# Side-chain substitutions in a nanobody against ferredoxin-thioredoxin reductase

The site on the catalytic chain of *Synechocystis* ferredoxin-thioredoxin reductase posed a mixed chemical problem: a binder had to cover valine, methionine and phenylalanine side chains while accommodating the charged groups beside them.

Target sequence: MTSSDTQNNKTLAAMKNFAEQYAKRTDTYFCSDLSVTAVVIEGLARHKEELGSPLCPCRHYEDKEAEVKNTFWNCPCVPMRERKECHCMLFLTPDNDFAGDAQDIPMETLEEVKASMA

Starting nanobody: QWQLVESGGGLVQAGGSLRLSCTASGFTVSKSFMGWYRQTAGNEREWVALIAISGSTRYADSVKGRFTISRDNAKNTVYLQMNSLKPEDTAVYYCTALVLDYKEYGVDQYWGQGTPVTVSS

Modelled complex:
Amino acid sequence: MTSSDTQNNKTLAAMKNFAEQYAKRTDTYFCSDLSVTAVVIEGLARHKEELGSPLCPCRHYEDKEAEVKNTFWNCPCVPMRERKECHCMLFLTPDNDFAGDAQDIPMETLEEVKASMA
Amino acid sequence: QWQLVESGGGLVQAGGSLRLSCTASGFTVSKSFMGWYRQTAGNEREWVALIAISGSTRYADSVKGRFTISRDNAKNTVYLQMNSLKPEDTAVYYCTALVLDYKEYGVDQYWGQGTPVTVSS
């Protein structure tokens, strides 16, 4: 089973659960269009599978393995933990223009986005 | 390269209309969360209108009923139809997009260069 084309539903479900719990704990919300949320959660799951940690998928890295060991951009990244700044638009404060009212995302939505990414 | 280009700004009398255009290259507007912001000198950009990937629209209270955001997928373009213009609408208008990168599994925000709109009384 190759890692580049294969999604592990167990890892995807774990990243979904993490995102939902973290949003609730931090009083942040998913984007008003959950397709944005789904792409980011898929990216976290792929990085978790490939690198062993959920390195932020929305940044350009020269060396992802070094960044994982650095920990700064492992989700929830330092900017998010310290200032509630999520550059992926995954965890949004209520006053953010792109924030929706949801802190949950159906597994079906993640599966639909995953299928369109193939 | 991913790029947004605005056009359609200009000088118009109060009560008049303008239509702004924002054409994307390098990505598809129908798969992006698009919007219009505006900025006056010395102030932060303020949102005006947003159109989600689903097609749902939202508007700032100051423009509701007067402005309409729409998209033409065949032309890869988002529009802002501005009716009943007021001097308070004078600003530089910027198009923005949250672009979903299905190859790199990320989301990025892009901005256009801006198109100035002046509404004279």

All structures and binding effects described here were computed, not measured. Numbering is sequential along each chain and follows no antibody scheme.

Initially, the binder's CDR1 and CDR2 loops met target Asp33, its framework met target Asp97, and CDR3 lay along the target helix spanning Ser35 to Arg46. Each binder mutant was compared with the baseline, the best design up to that point.

## p.Phe33Asp + p.Ala52Asn

This mutant's predicted engagement with the target faded sharply. CDR1 Phe33 had rested against target Cys31, Asp33 and Phe98, and CDR2 Ala52 against that same aspartate. No reliable complex emerged, possibly because a carboxylate replaced a ring beside an acidic residue.

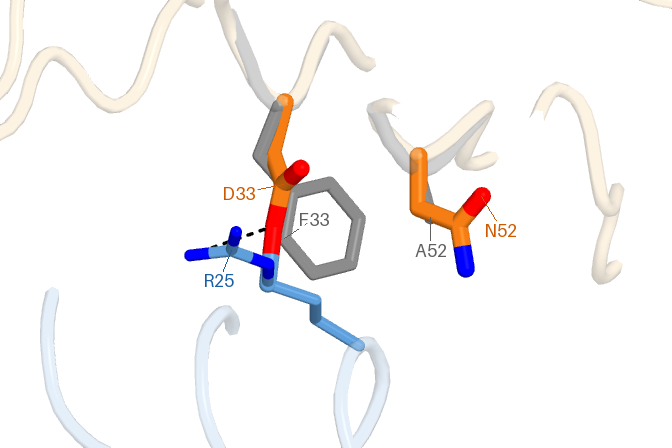
p.Phe33Asp + p.Ala52Asn, with the old binder overlaid on the new pose, old side chains gray, new ones orange and target Arg25 blue. Only one of the repeated predictions is pictured each time, with dashes for its possible hydrogen bonds; the discussion ignores those that don't recur across predictions.

## p.Gly106Ser

The p.Gly106Ser form was predicted to grip more tightly and became the baseline. CDR3 Gly106 had only grazed target Val39, Pro57 and Cys58, whereas serine settled against the cysteine. Replacing flexible glycine may also have steadied the loop.

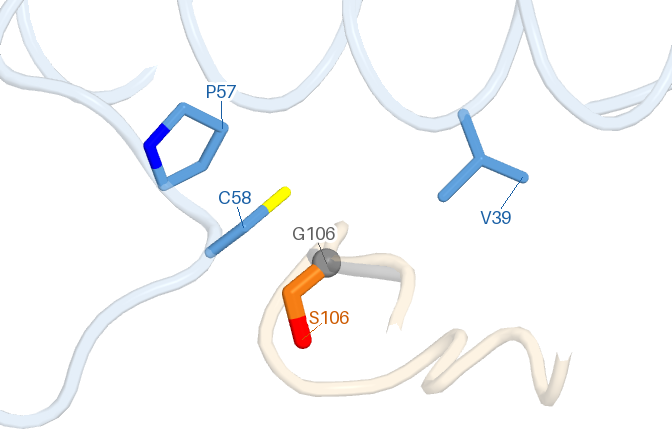
p.Gly106Ser with target Val39, Pro57 and Cys58.

## p.Leu98Asp + p.Glu104Asp

This CDR3 pair was predicted to underperform the baseline by far. Binder Leu98 had covered target Met89 and Phe98, and binder Glu104 had formed a salt bridge with target Arg46. The mutant could not be placed confidently; burying a charge or shortening the bridging side chain could have been responsible.

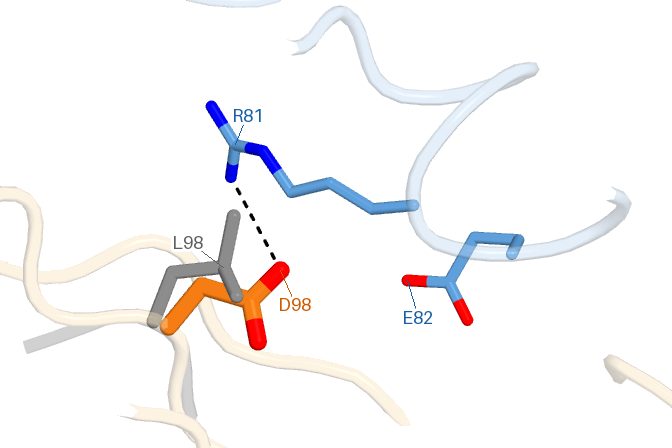
p.Leu98Asp with target Arg81 and Glu82, the old binder overlaid on the new pose.

## p.Phe33Trp + p.Ser106Ala

Modelled engagement fell steeply, leaving no trustworthy binding geometry. Tryptophan may have been too bulky for phenylalanine's place by target Cys31 and Phe98, although alanine also removed the binder's hydroxyl near target Cys58.

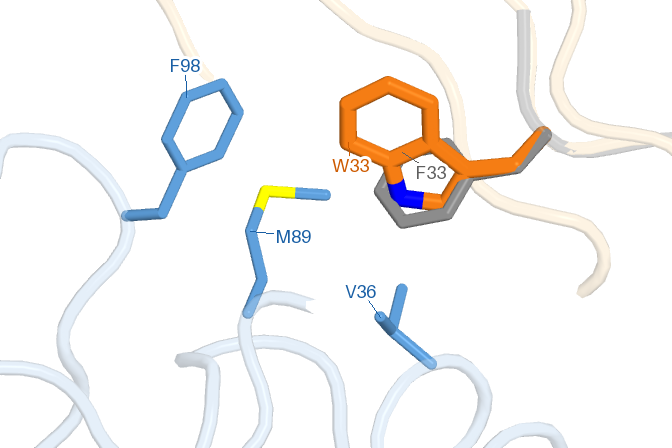
p.Phe33Trp with target Val36, Met89 and Phe98, the old binder overlaid on the new pose.

## p.Ala52Arg + p.Asp108His

This form gripped more tightly in the prediction, and both substitutions were kept. CDR2 Arg52 exchanged alanine's contact with target Asp33 for packing and hydrogen bonding with target Ser32. CDR3 His108 reached target Cys58, whereas aspartate had lacked a steady partner. Either could have supplied the gain.

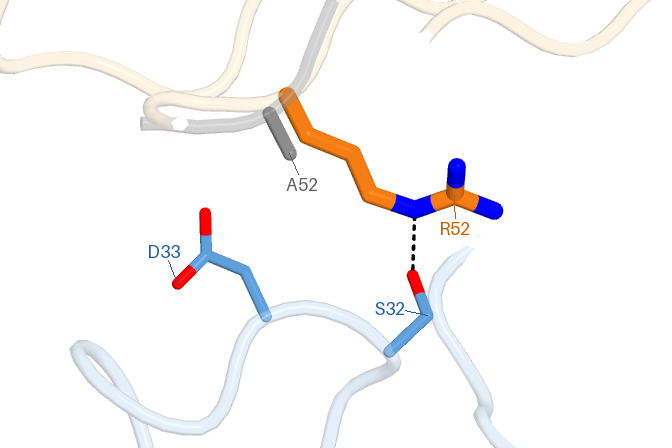
p.Ala52Arg with target Ser32 and Asp33.

## p.Phe33Asn + p.Tyr102Leu

The pair's computed standing was far below the baseline. Binder Asn33 hydrogen-bonded to target Asp33 but gave up target Cys31, and binder Ile53 lost its hold on the aspartate. In CDR3, Leu102 touched target Met117 instead of Val39. The small polar residue may have unsettled the neighbouring CDR2 contacts.

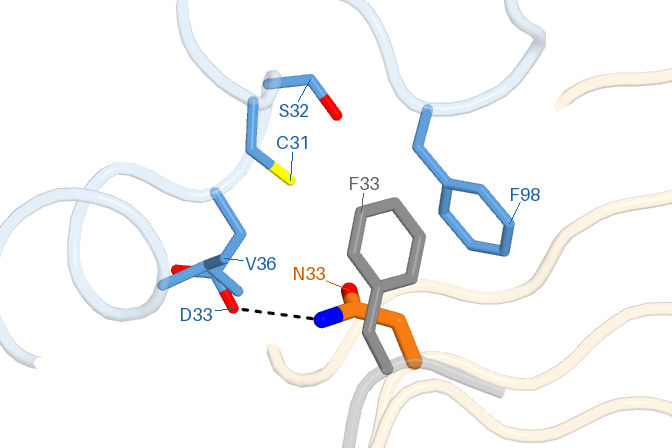
p.Phe33Asn with target Cys31, Asp33 and Phe98.

## p.Ile53Lys

Predicted engagement weakened greatly. CDR2 Lys53 gained a salt bridge to target Asp33 and a hydrogen bond to target Ser35, but lost the backbone hydrogen bond to the aspartate. Binder Tyr37 and Leu50 also lost packing against target Asp97 and Phe98. Charge pairing apparently could not repay the disturbed fit.

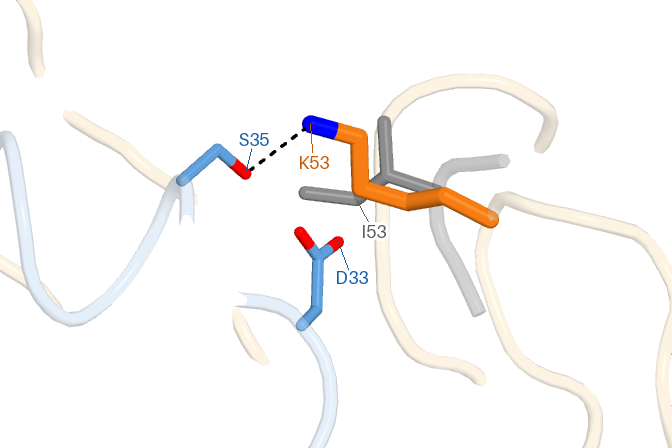
p.Ile53Lys with target Asp33 and Ser35.

## p.Ile53Thr + p.Tyr105Leu

This form was expected to hold more tightly and became the baseline. Binder Thr53 preserved the backbone bond to target Asp33 and added hydrogen bonds to target Asp33 and Ser35, plausibly because it combines isoleucine's branching with a hydroxyl. CDR3 Leu105 retained target Glu42, Gly43 and Arg46 and also reached target Met117.

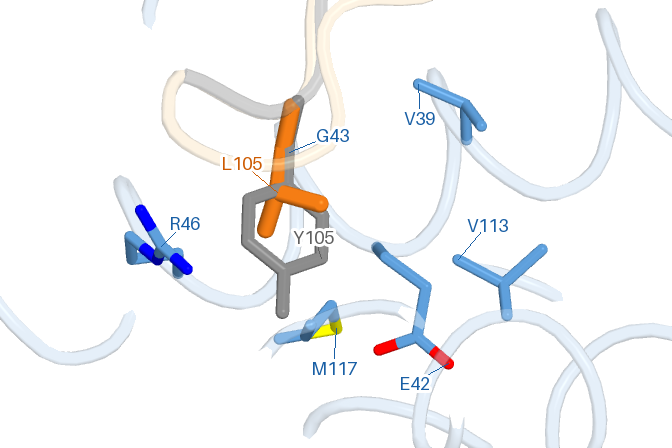
p.Tyr105Leu with target Glu42, Gly43, Arg46 and Met117.

## p.Leu50Tyr + p.Arg52Tyr

These CDR2 substitutions roughly matched the baseline in predicted binding and were not kept. Binder Tyr50 added a hydrogen bond to the target Asp97 backbone, while binder Tyr52 lost arginine's hydrogen bonding to target Ser32. Some framework contacts with target Asp97 also disappeared, so gains and losses may have cancelled.

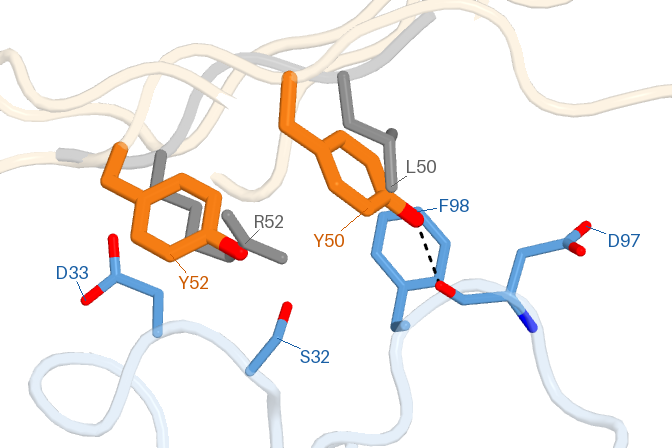
p.Leu50Tyr + p.Arg52Tyr with target Ser32, Asp33, Asp97 and Phe98.

## p.Arg52Tyr + p.Gln109Tyr

Computed engagement remained about steady, and the baseline stood. CDR3 Tyr109 lay against target Met89 and Phe98, which glutamine had only brushed. Binder Tyr52 kept target Asp33 but lost Ser32, and framework contacts again thinned, perhaps offsetting the added packing.

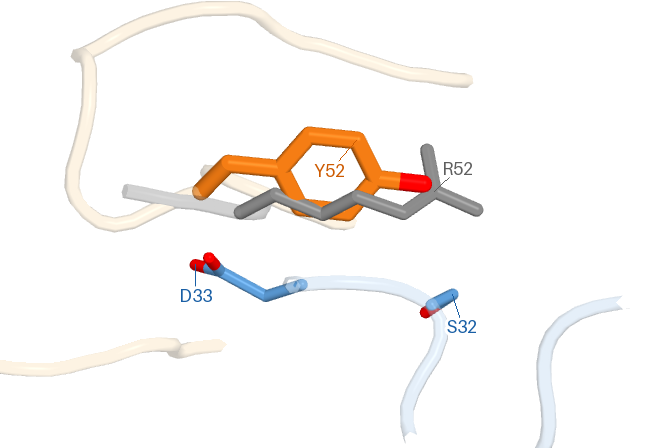
p.Arg52Tyr with target Ser32 and Asp33.

## p.Leu50Tyr + p.Thr53Tyr

This form was predicted to grip less tightly. Binder Tyr50 lost leucine's packing against target Phe98. Binder Tyr53 kept its backbone bond and spread over target Ser35 and Val36, but lacked threonine's additional hydrogen bonds. Extra bulk seemed a poor substitute for those interactions.

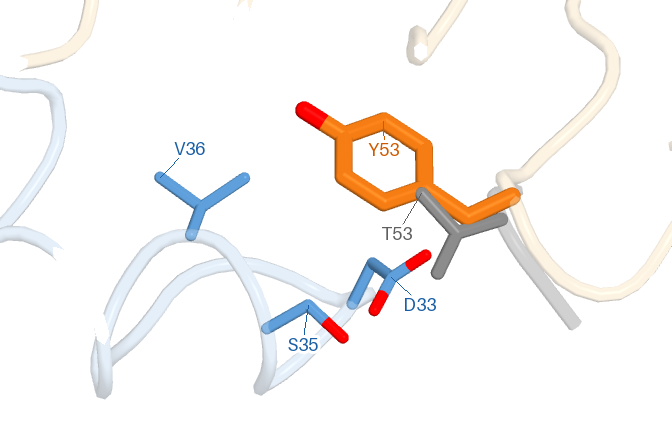
p.Thr53Tyr with target Asp33, Ser35 and Val36.

## p.Leu105Tyr + p.Ser106Thr

Set against the baseline, this pair was predicted to underperform. Binder Thr106 added target Pro57 to its cysteine contact, but binder Tyr105 lost target Met117. Binder Tyr102 shifted from target Val113 and Ser116 to Met117, suggesting that the larger residues reseated CDR3.

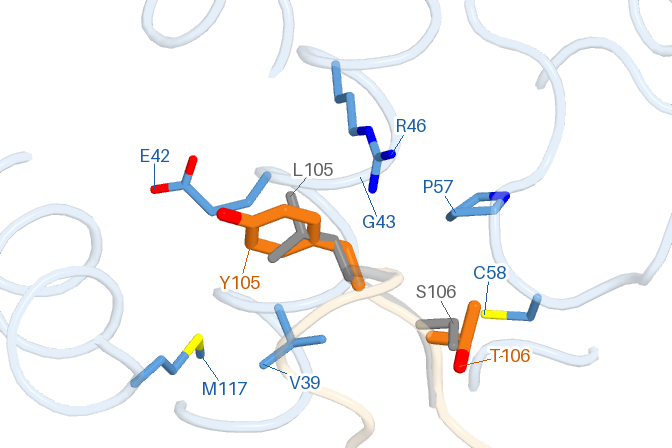
p.Leu105Tyr + p.Ser106Thr with target Glu42, Arg46, Pro57, Cys58 and Met117.

## p.Phe33Leu + p.Gln109Asn

This mutant's modelled engagement faded. Binder Leu33 retained target Asp33 and Phe98 but not Cys31, and the shorter Asn109 no longer skimmed target Phe98. Binder Leu50 also left that ring, so reduced nonpolar coverage may have contributed.

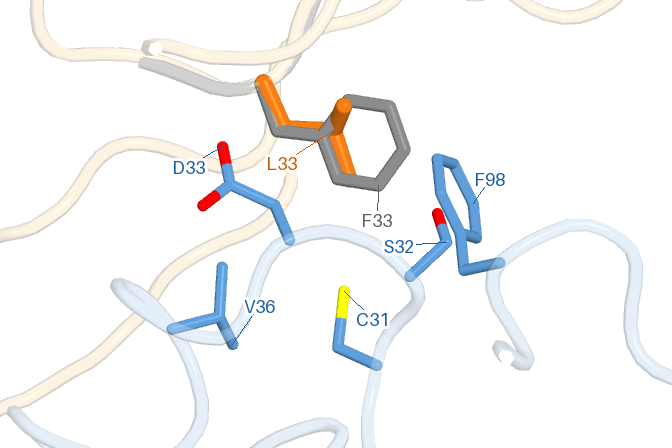
p.Phe33Leu with target Cys31, Asp33 and Phe98.

## p.Phe33Leu + p.Lys103Arg

The predicted grip tightened slightly, and both substitutions were carried forward. Binder Leu33 behaved as before, while CDR3 Arg103 kept lysine's backbone hydrogen bond to target Arg46. The contacts did not explain the gain, but the contrast with the preceding mutant pointed to the accompanying substitutions.

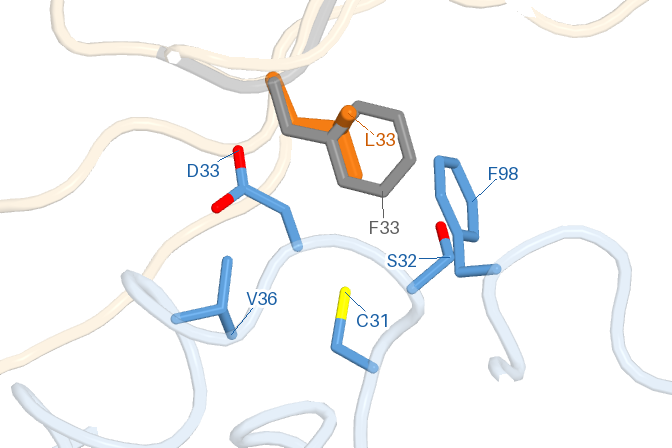
p.Phe33Leu with target Cys31, Ser32, Asp33, Val36 and Phe98.

## p.Val99Ala + p.Leu100Ile

This CDR3 pair slightly outperformed the baseline in the prediction and replaced it. Binder position 99 had no stable contact before or after, and Ile100, like leucine, covered target Ser35, Val36 and Val39. Binder Leu98 gained target Val36 and binder Leu105 gained target Val39, suggesting a closer fit along the helix.

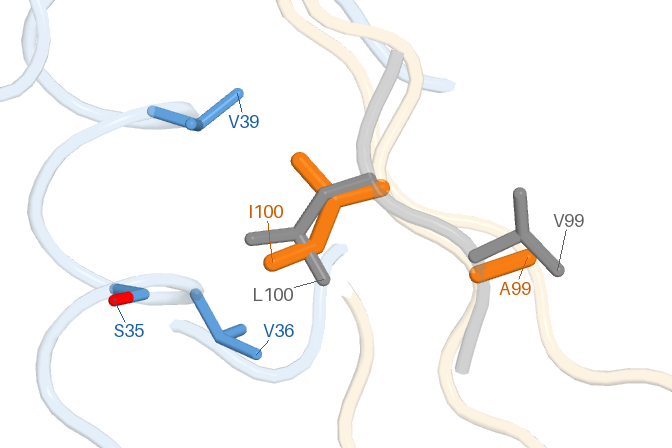
p.Val99Ala + p.Leu100Ile with target Ser35, Val36 and Val39.

## p.Arg103Glu + p.Leu105Tyr

Engagement was predicted to weaken. Despite its complementary charge, binder Glu103 lost the backbone bond to target Arg46, which paired with binder Glu104 instead. Binder Tyr105 kept target Met117 but lost Val39, again consistent with leucine fitting this surface better.

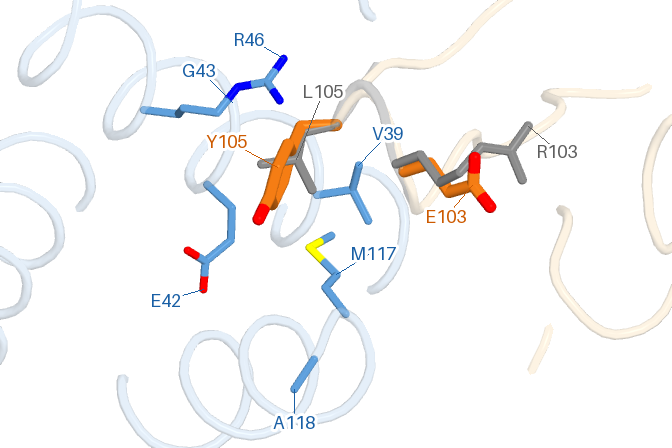
p.Arg103Glu + p.Leu105Tyr with target Val39, Glu42, Arg46 and Met117.

## p.Arg52His + p.Val107Thr

This form was expected to hold slightly less tightly and was not kept. Binder His52 hydrogen-bonded to target Ser32, though no longer to its backbone. CDR3 Thr107 gained a hydrogen bond to the target Cys88 backbone but lost target Val40, perhaps a poor trade on a nonpolar patch.

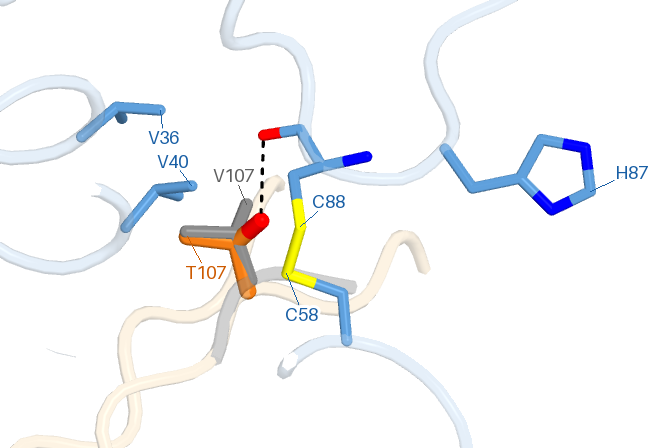
p.Val107Thr with target Val36, Val40 and Cys88.

## The resulting design and the target's preferences

The best design carried p.Phe33Leu + p.Ala52Arg + p.Ile53Thr + p.Val99Ala + p.Leu100Ile + p.Lys103Arg + p.Tyr105Leu + p.Gly106Ser + p.Asp108His and was predicted to bind far better than the start, with a confidently modelled interface.

Final sequence: QWQLVESGGGLVQAGGSLRLSCTASGFTVSKSLMGWYRQTAGNEREWVALIRTSGSTRYADSVKGRFTISRDNAKNTVYLQMNSLKPEDTAVYYCTALAIDYRELSVHQYWGQGTPVTVSS

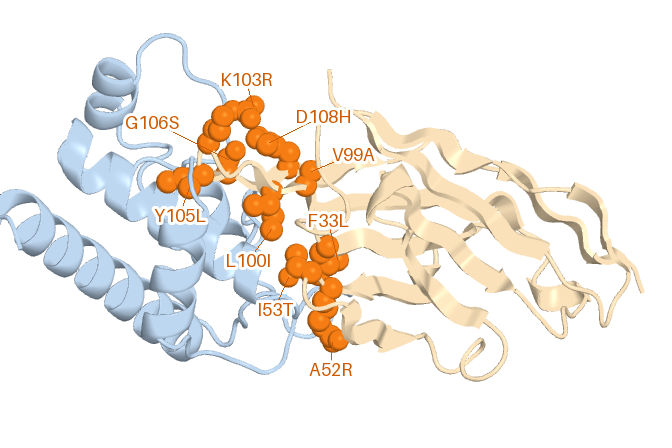
The final complex, with the target pale blue, the binder pale orange and side chains differing from the start as orange spheres.

The predictions favored nonpolar side chains at the centre of the interface: binder Leu98 against target Met89 and Phe98, phenylalanine or leucine at binder position 33, and binder Ile100, Leu105 and Val107 along the target's valine-rich helix. Binder Ser106 and His108 covered target Cys58.

Around this centre they favored well-placed hydrogen bonds. Binder Arg52 and the small Thr53 engaged target Ser32, Asp33 and Ser35, binder Tyr37 and Arg58 held target Asp97, and the backbone of binder Arg103 met target Arg46.

The predictions disfavored mutants with aspartate, asparagine or tryptophan at binder position 33, aspartate at 98, lysine or tyrosine at 53, or a return to tyrosine at 105. Only p.Gly106Ser and p.Ile53Lys were tested alone, so the other preferences remained inferences. The lysine mutant gave the clearest caution: a new salt bridge did not ensure better predicted binding when backbone bonding and packing were lost.